# Nanobody design review: a bacterial DUF4258 protein

A histidine on a helix, followed one and two turns later by arginines, marks the binding site on this bacterial DUF4258 domain-containing protein. Beside it lie strands bearing aromatic and aliphatic side chains, bordered by largely polar loops. All structures and outcomes described here were computed, and no binding was measured.

Target sequence: MEIIYRQHAIKRMHERGISEEEIEQAIASGAVIENYPNDTPFASALLLGMAGARAIHVVFADDFQDDIRIIITVYVPDCTIWNEDLKTRRQI

Starting nanobody sequence: QVQLQESGGGLVQAGGSLRLSCVASGRSIERDETVWFRQAPGKERKFVAAIDLGQPFYAESVKGRFTISRDNAKNTVHLQMNSLKPEDTAVYYCHSESLTSLDDYWGKGTQVTVSS

Folding the sequences together gives this model.
Amino acid sequence: MEIIYRQHAIKRMHERGISEEEIEQAIASGAVIENYPNDTPFASALLLGMAGARAIHVVFADDFQDDIRIIITVYVPDCTIWNEDLKTRRQI
Amino acid sequence: QVQLQESGGGLVQAGGSLRLSCVASGRSIERDETVWFRQAPGKERKFVAAIDLGQPFYAESVKGRFTISRDNAKNTVHLQMNSLKPEDTAVYYCHSESLTSLDDYWGKGTQVTVSS
Repeated sequence: MEIIYRQHAIKRMHERGISEEEIEQAIASGAVIENYPNDTPFASALLLGMAGARAIHVVFADDFQDDIRIIITVYVPDCTIWNEDLKTRRQI
Repeated sequence: QVQLQESGGGLVQAGGSLRLSCVASGRSIERDETVWFRQAPGKERKFVAAIDLGQPFYAESVKGRFTISRDNAKNTVHLQMNSLKPEDTAVYYCHSESLTSLDDYWGKGTQVTVSS
């Protein structure tokens, strides 16, 4: 499966100091924490993974016809938005 | 046909507030990455704030003054601008990009003018 990055994902990586290696590590050992099956043209998901001690959220979609994984955005989860497990959003 | 329409711009005194809206039609932007940019006369278009599934993100020059938010029921992204300064004067554009395609859409912009 080929991995491609959107330009906005690349910009977020640079702004946040997140490398391709860190994203690959997070994907390899991480887990999907939300699914968006109704996204078009491809279903997307939010993954929580670790690069060393660094928790990273990765938003991606898979194009199974072309065997491509599209990285949509990446960030370090903000604890003011996410609960301590970094898997569920804080309720207000 | 997908369209984005900005509104809420205008003339305001320094220290004042404005609330911009970017209303989308033709598709849901609930899980798009929606970004506000601004362009001052004779300057390059600059990033202001973004919202996506994860969290809001802000340019350093607007942190603490501007708040981006999304109203899914109205298919609208807002930019609350407080403590406005003359250097915030610009045309403000919204941009929305689908999470799962490379399709992206721009609004036509709304003028914000902050007088000293």

Residues are numbered sequentially along each chain rather than by an antibody scheme. Every mutation was in the binder, and each mutant was compared with the reference, the best design so far, initially the starting nanobody.

## S101D/L102Y

In CDR3, Ser101 grazed target Arg6 and Pro41, while Leu102 rested against Arg6. Introducing S101D/L102Y was predicted to leave binding about the same. Both new residues stayed near Arg6, and binder Gln55 gained a hydrogen bond to target Trp82, but the reference was kept.

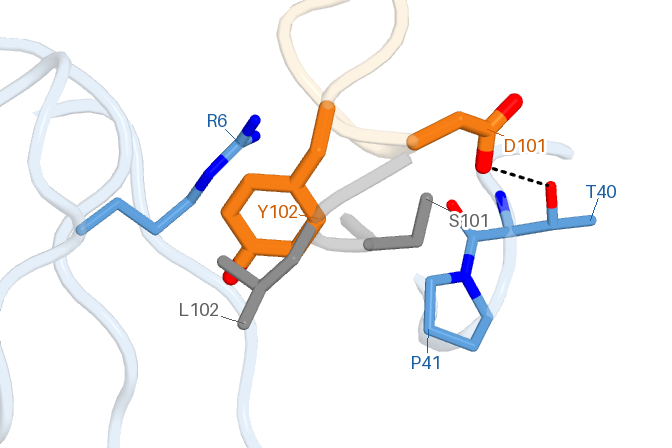
S101D/L102Y beside target Arg6, Thr40 and Pro41, with old side chains gray, new ones orange and target residues blue. These views use one predicted model apiece and draw its polar contacts as dashes; the discussion ignores those that don't recur across predictions.

## G54D/F57S/H95N

In CDR2, Gly54 brushed target Tyr75 and Ile81, and Phe57 lay against Glu15; His95 in CDR3 had no steady contact. When G54D/F57S/H95N was modeled, the complex was destabilized. No reliable pose emerged, so crowding at position 54 and lost aromatic packing were only possible causes.

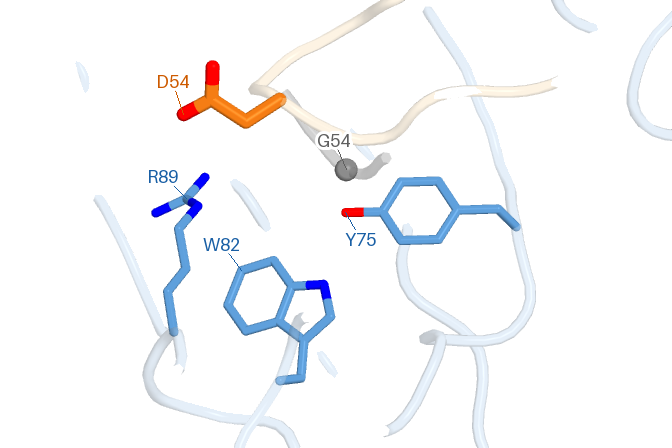
G54D, laid onto the reference pose, near target Tyr75, Trp82 and Arg89.

## S101T/L102Y

This mutant again replaced Ser101 and Leu102, the CDR3 pair beside target Arg6. Our model estimated that S101T/L102Y did not appreciably change binding. Thr101 grazed target Thr40 and Pro41, and Tyr102 kept the Arg6 packing. Added CDR2 contacts, including the bond to Trp82, brought no evident advantage, and the reference stood.

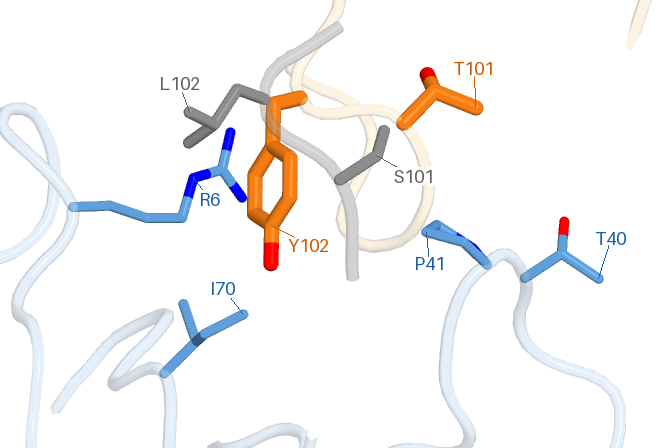
S101T/L102Y with target Arg6, Thr40, Pro41 and Ile70.

## H95N/L99N

Within CDR3, His95 had no steady partner, whereas Leu99 packed against target Ile72 and hydrogen-bonded to Arg6 through its backbone. For predicted binding, H95N/L99N was detrimental, and the pose became uncertain. A polar amide probably suited the hydrophobic strand surface poorly, although the His95 mutation could also have mattered.

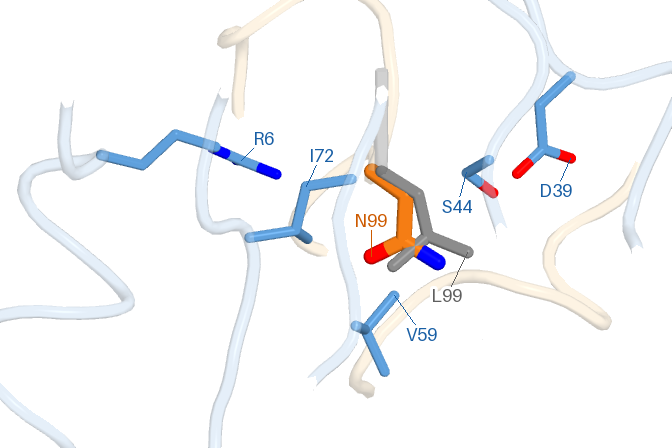
L99N among target Arg6, Asp39, Ser44, Val59 and Ile72.

## E33Q/D52H

Glu33 in CDR1 hydrogen-bonded to target His8 and formed a salt bridge with Arg12, while Asp52 in CDR2 hydrogen-bonded to Thr73. With E33Q/D52H introduced, binding was predicted to weaken. The binder could not be placed reliably, but removing negative charge beside an arginine-bearing helix was a plausible cause.

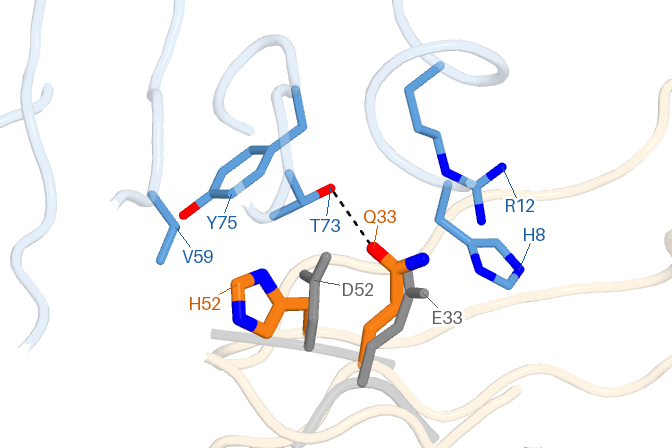
E33Q/D52H with target His8, Arg12, Thr73 and Tyr75.

## R31G/P56R/H95S

Arg31 in CDR1 lay against target Tyr36 and paired with Asp39. Pro56 in CDR2 grazed target Ile81, and His95 lacked a steady contact. Modeling R31G/P56R/H95S gave a less stable complex with no dependable pose. Losing the arginine's packing and salt bridge may have contributed, though this was also the third unfavorable mutant to replace His95.

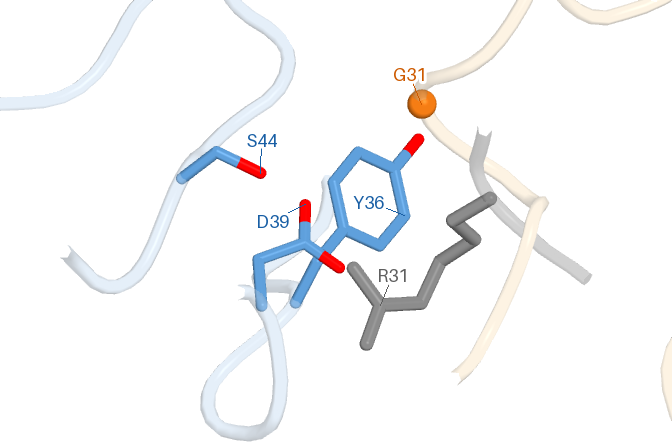
R31G beside target Tyr36, Asp39 and Ser44.

## G54R/L102F

Gly54 sat close to target Tyr75 and Ile81, and Leu102 leaned on Arg6. The model estimated that G54R/L102F diminished binding, and it left the pose unresolved. Since an aromatic ring had been tolerated at 102, limited room at 54 seemed the likelier explanation, consistent with the earlier mutant carrying aspartate there.

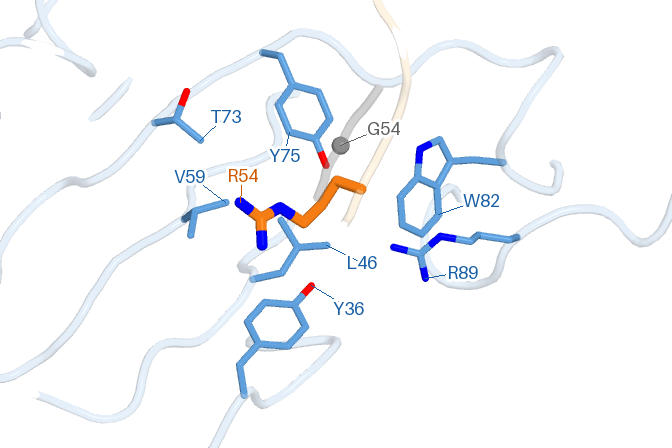
G54R among target Tyr36, Leu46, Tyr75, Trp82 and Arg89.

## D52V/L102Y

Asp52 hydrogen-bonded to target Thr73 on a strand, and Leu102 contacted Arg6. For binding, D52V/L102Y was computed to be beneficial, and it became the reference. Val52 lightly touched target Tyr75, and Tyr102 stayed against Arg6. Binder Glu33 gained a salt bridge with Arg16, Leu53 reached Leu46, and Gln55 bonded to Trp82. L102Y had appeared in two neutral mutants, hinting that the gain came from avoiding a partly buried carboxylate, but D52V was never tested alone.

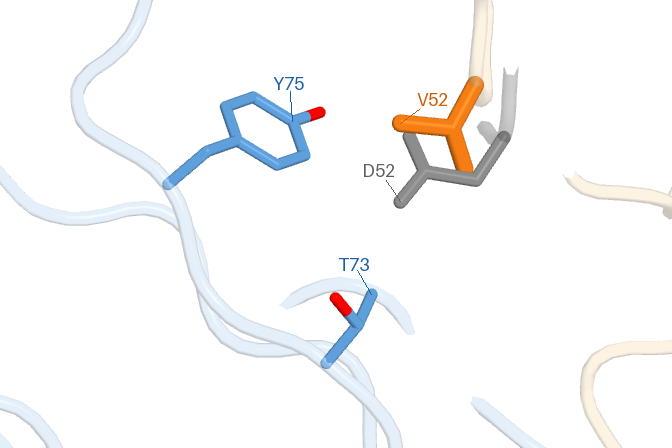
D52V beside target Thr73 and Tyr75.

## Q55G/Y102G

Gln55 in CDR2 nestled against target Tyr75, Pro77 and Asp78, hydrogen-bonding to Trp82 and the backbone of Val76 and Asp78. Binder Tyr102 covered Arg6. Introducing Q55G/Y102G was predicted to weaken binding greatly, and no credible pose remained. The glycines presumably stripped contacts from both loops while making them more flexible.

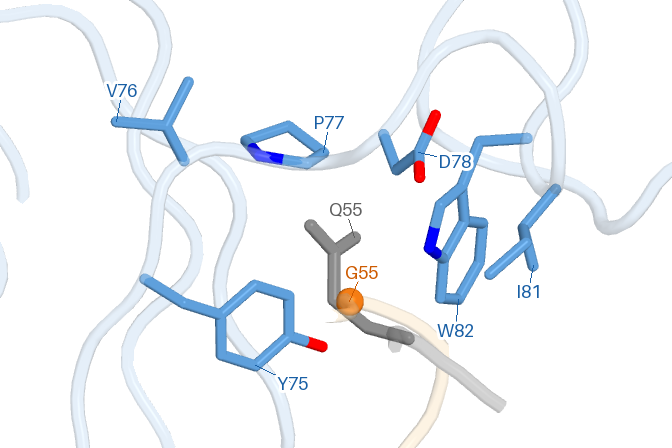
Q55G with target Tyr75, Val76, Pro77, Asp78 and Trp82.

## F57Q/T100Q/S101Q

Phe57 now rested on target Arg16 and Tyr75. In CDR3, Thr100 contacted target Asp39 and bonded to the backbone of Thr40, a residue Ser101 grazed. When F57Q/T100Q/S101Q was modeled, stability was essentially unaffected, and the reference was kept. Gln57 hydrogen-bonded to target Arg16 and Val76, Gln100 packed against Asp39 and Thr40, and Gln101 bonded to Arg6 and Thr40. The new bonds may only have repaid the cost of desolvating and ordering these side chains.

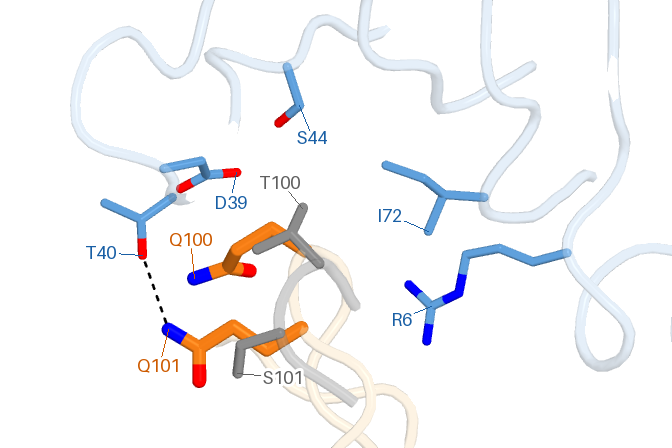
T100Q/S101Q near target Arg6, Asp39, Thr40, Ser44 and Ile72.

## Q55G/Y102G/D104E

Gln55 held the target loop following Tyr75, Tyr102 lay on target Arg6, and Asp104 in CDR3 had no steady partner. Our model estimated that Q55G/Y102G/D104E sharply diminished binding. The pose was again undefined, suggesting that a longer acid at 104 could not offset the two lost side chains.

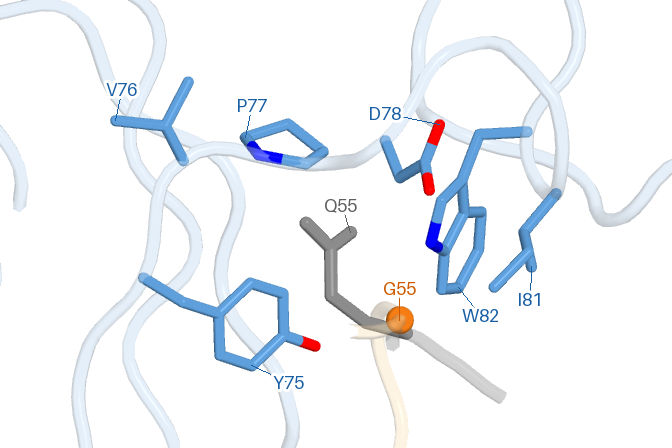
Q55G beside target Tyr75, Pro77, Asp78, Ile81 and Trp82.

## L53W/S98D

Leu53 in CDR2 touched target Leu46 and bonded through its backbone to Arg89, while Ser98 in CDR3 skimmed Arg6. For predicted binding, L53W/S98D was strongly detrimental. Without a trustworthy pose, an oversized indole could not be distinguished from a poorly placed charge as the cause.

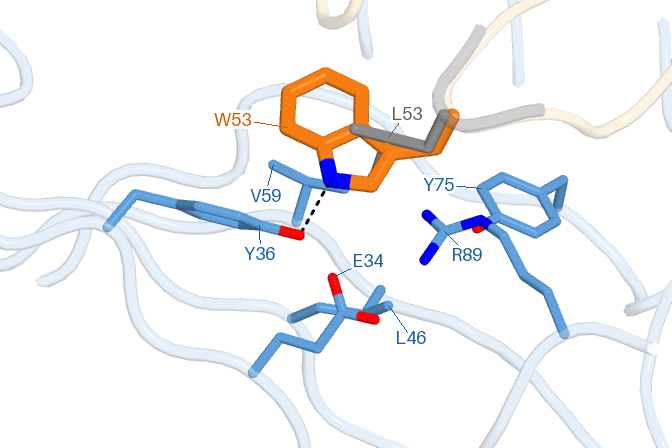
L53W among target Tyr36, Leu46, Val59, Tyr75 and Arg89.

## F57M/E97Y/S101D

Phe57 lay against target Arg16 and Tyr75. In CDR3, Glu97 formed a salt bridge with target Arg6, and Ser101 brushed Thr40. With F57M/E97Y/S101D introduced, binding was predicted to improve greatly, making this the reference.

Met57 and Asp101 kept their predecessors' contacts, while Tyr97 packed against target His8. Binder Glu33 and Leu99 gained contacts with Thr73, and Tyr102 reached Ile72. Closer packing apparently outweighed the loss of salt bridges to target Arg6 and Arg12 and of hydrogen bonds to Arg6 and Thr40, though no single mutation could be credited.

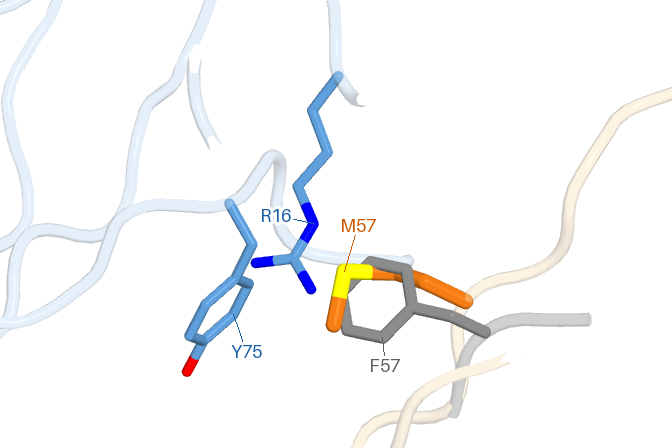
F57M beside target Arg16 and Tyr75.

## E33H/V52S/M57K

Glu33 engaged target His8, Arg12, Arg16 and Thr73. Val52 and Met57 both touched target Tyr75, and Met57 also met Arg16. When E33H/V52S/M57K was modeled, the complex was severely destabilized and lacked a reliable pose. Removing an acid and adding lysine near the arginines probably spoiled the charge match, while serine offered less nonpolar surface.

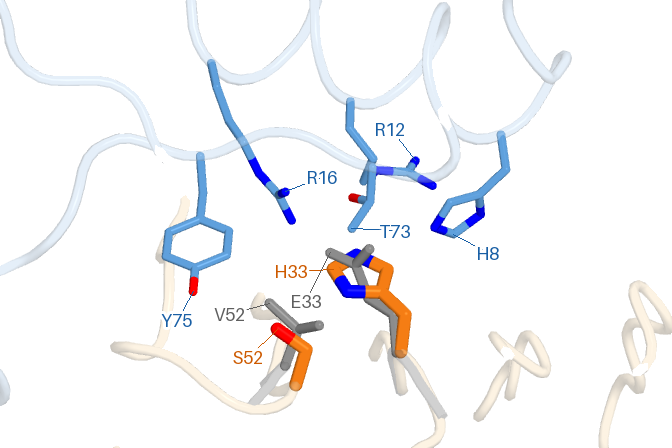
E33H/V52S, laid onto the reference pose, with target His8, Arg12, Arg16, Thr73 and Tyr75.

## L53Y/D103S

Leu53 contacted target Leu46 and Arg89, whereas Asp103 in CDR3 had no steady contact. The model estimated that L53Y/D103S boosted binding, and both mutations were carried forward. Tyr53 kept the backbone bond to Arg89 and packed against target Tyr36 and Val59. Its ring may have fitted the strand surface better than leucine or the bulkier tryptophan, although removing the charge at 103 could also have helped.

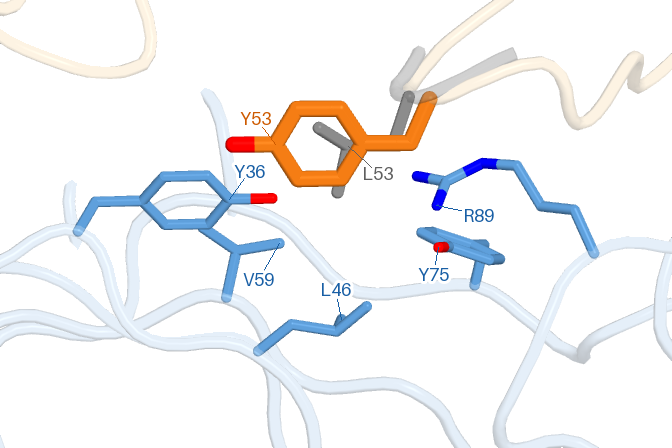
L53Y among target Tyr36, Leu46, Val59, Tyr75 and Arg89.

## T100S/D104E

Thr100 rested on target Asp39, and Asp104 had no steady partner. For computed binding, T100S/D104E was beneficial, and it became the reference. Ser100 kept the Asp39 contact, and Glu104 remained unengaged. Binder Gln55 traded packing for a hydrogen bond with target Asp78, and Pro56 lost its packing on Ile81. These small shifts did not clearly explain the gain.

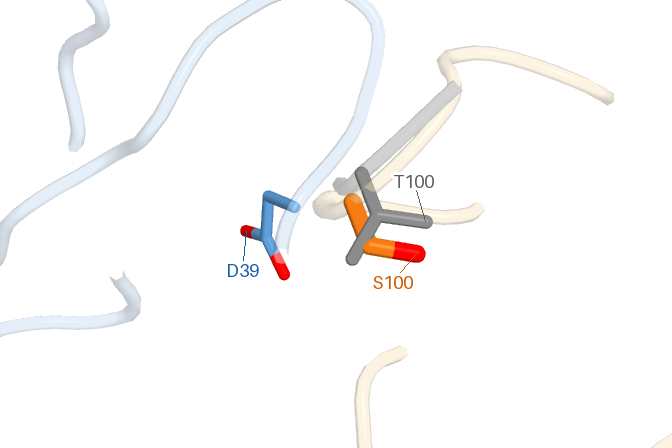
T100S beside target Asp39.

## Y97W/Y102H

Tyr97 hydrogen-bonded to target Arg6 and lay against His8, while Tyr102 covered Arg6 and Ile72. Introducing Y97W/Y102H was predicted to weaken binding substantially. Both new rings still packed, but the bond to Arg6 vanished, binder Leu99 left Ile72, and Ser100 left Asp39. CDR3 seemed to fit less well despite new contacts, including a restored salt bridge between binder Glu33 and target Arg12.

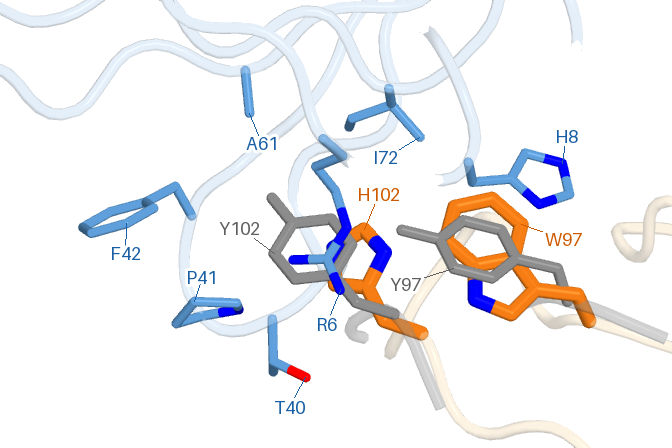
Y97W/Y102H with target Arg6, His8, Pro41, Phe42 and Ile72.

## V35T/P56N

Val35 in CDR1 had no steady target contact, and Pro56 now rested on target Thr80. When V35T/P56N was modeled, the complex was destabilized. Neither new residue engaged the target. Losing proline's packing and rigidity was a plausible cause, though Thr35 might have disturbed the nanobody internally.

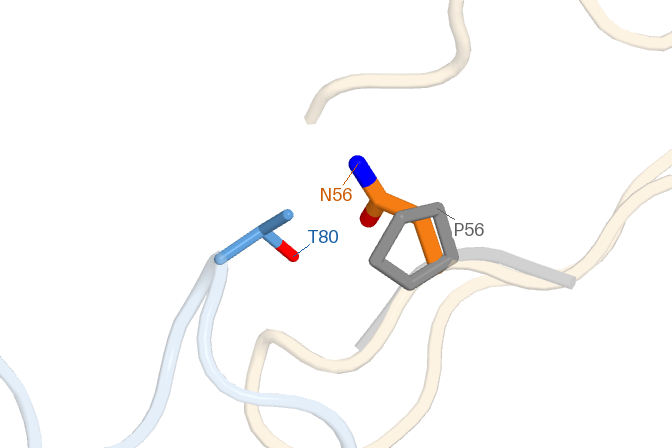
P56N beside target Thr80.

## D52V/L53Y/F57M/E97Y/T100S/S101D/L102Y/D103S/D104E

The best design was the reference established by T100S/D104E. It carried these nine mutations, had a confidently modeled interface, and was predicted to bind far better than the start.

Final sequence: QVQLQESGGGLVQAGGSLRLSCVASGRSIERDETVWFRQAPGKERKFVAAIVYGQPMYAESVKGRFTISRDNAKNTVHLQMNSLKPEDTAVYYCHSYSLSDYSEYWGKGTQVTVSS

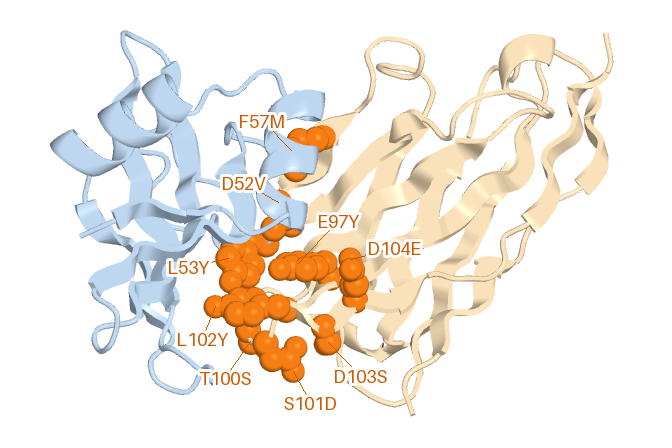
The final complex, with the target pale blue, the binder pale orange and side chains that differ from the start as orange spheres.

Across the series, the predictions favored an acid at binder position 33, facing target His8, Arg12, Arg16 and Thr73, and retained Arg31 against Tyr36 and Asp39. In CDR2 they favored largely nonpolar packing: Val52 and Met57 on target Tyr75, and Tyr53 on Tyr36 and Val59. Binder Gln55 supplied hydrogen bonds to the Asp78 loop, with Pro56 on Thr80, while framework Phe47 met Glu15. In CDR3 they favored tyrosines at 97 and 102 around target Arg6, His8 and Ile72, hydrophobic Leu99 on the strands, and small Ser100 beside Asp39.

The predictions disfavored mutants that removed the acid at 33, enlarged Gly54, replaced His95 or Pro56, or put glycine at 31, 55 or 102. The same held for tryptophan at 53 or 97, lysine at 57 and asparagine at 99. Because mutations always came in combination, these warnings remain inferences. Overall, the modeled site favored well-fitted packing around a few polar anchors, and extra hydrogen bonds did not reliably improve predicted binding.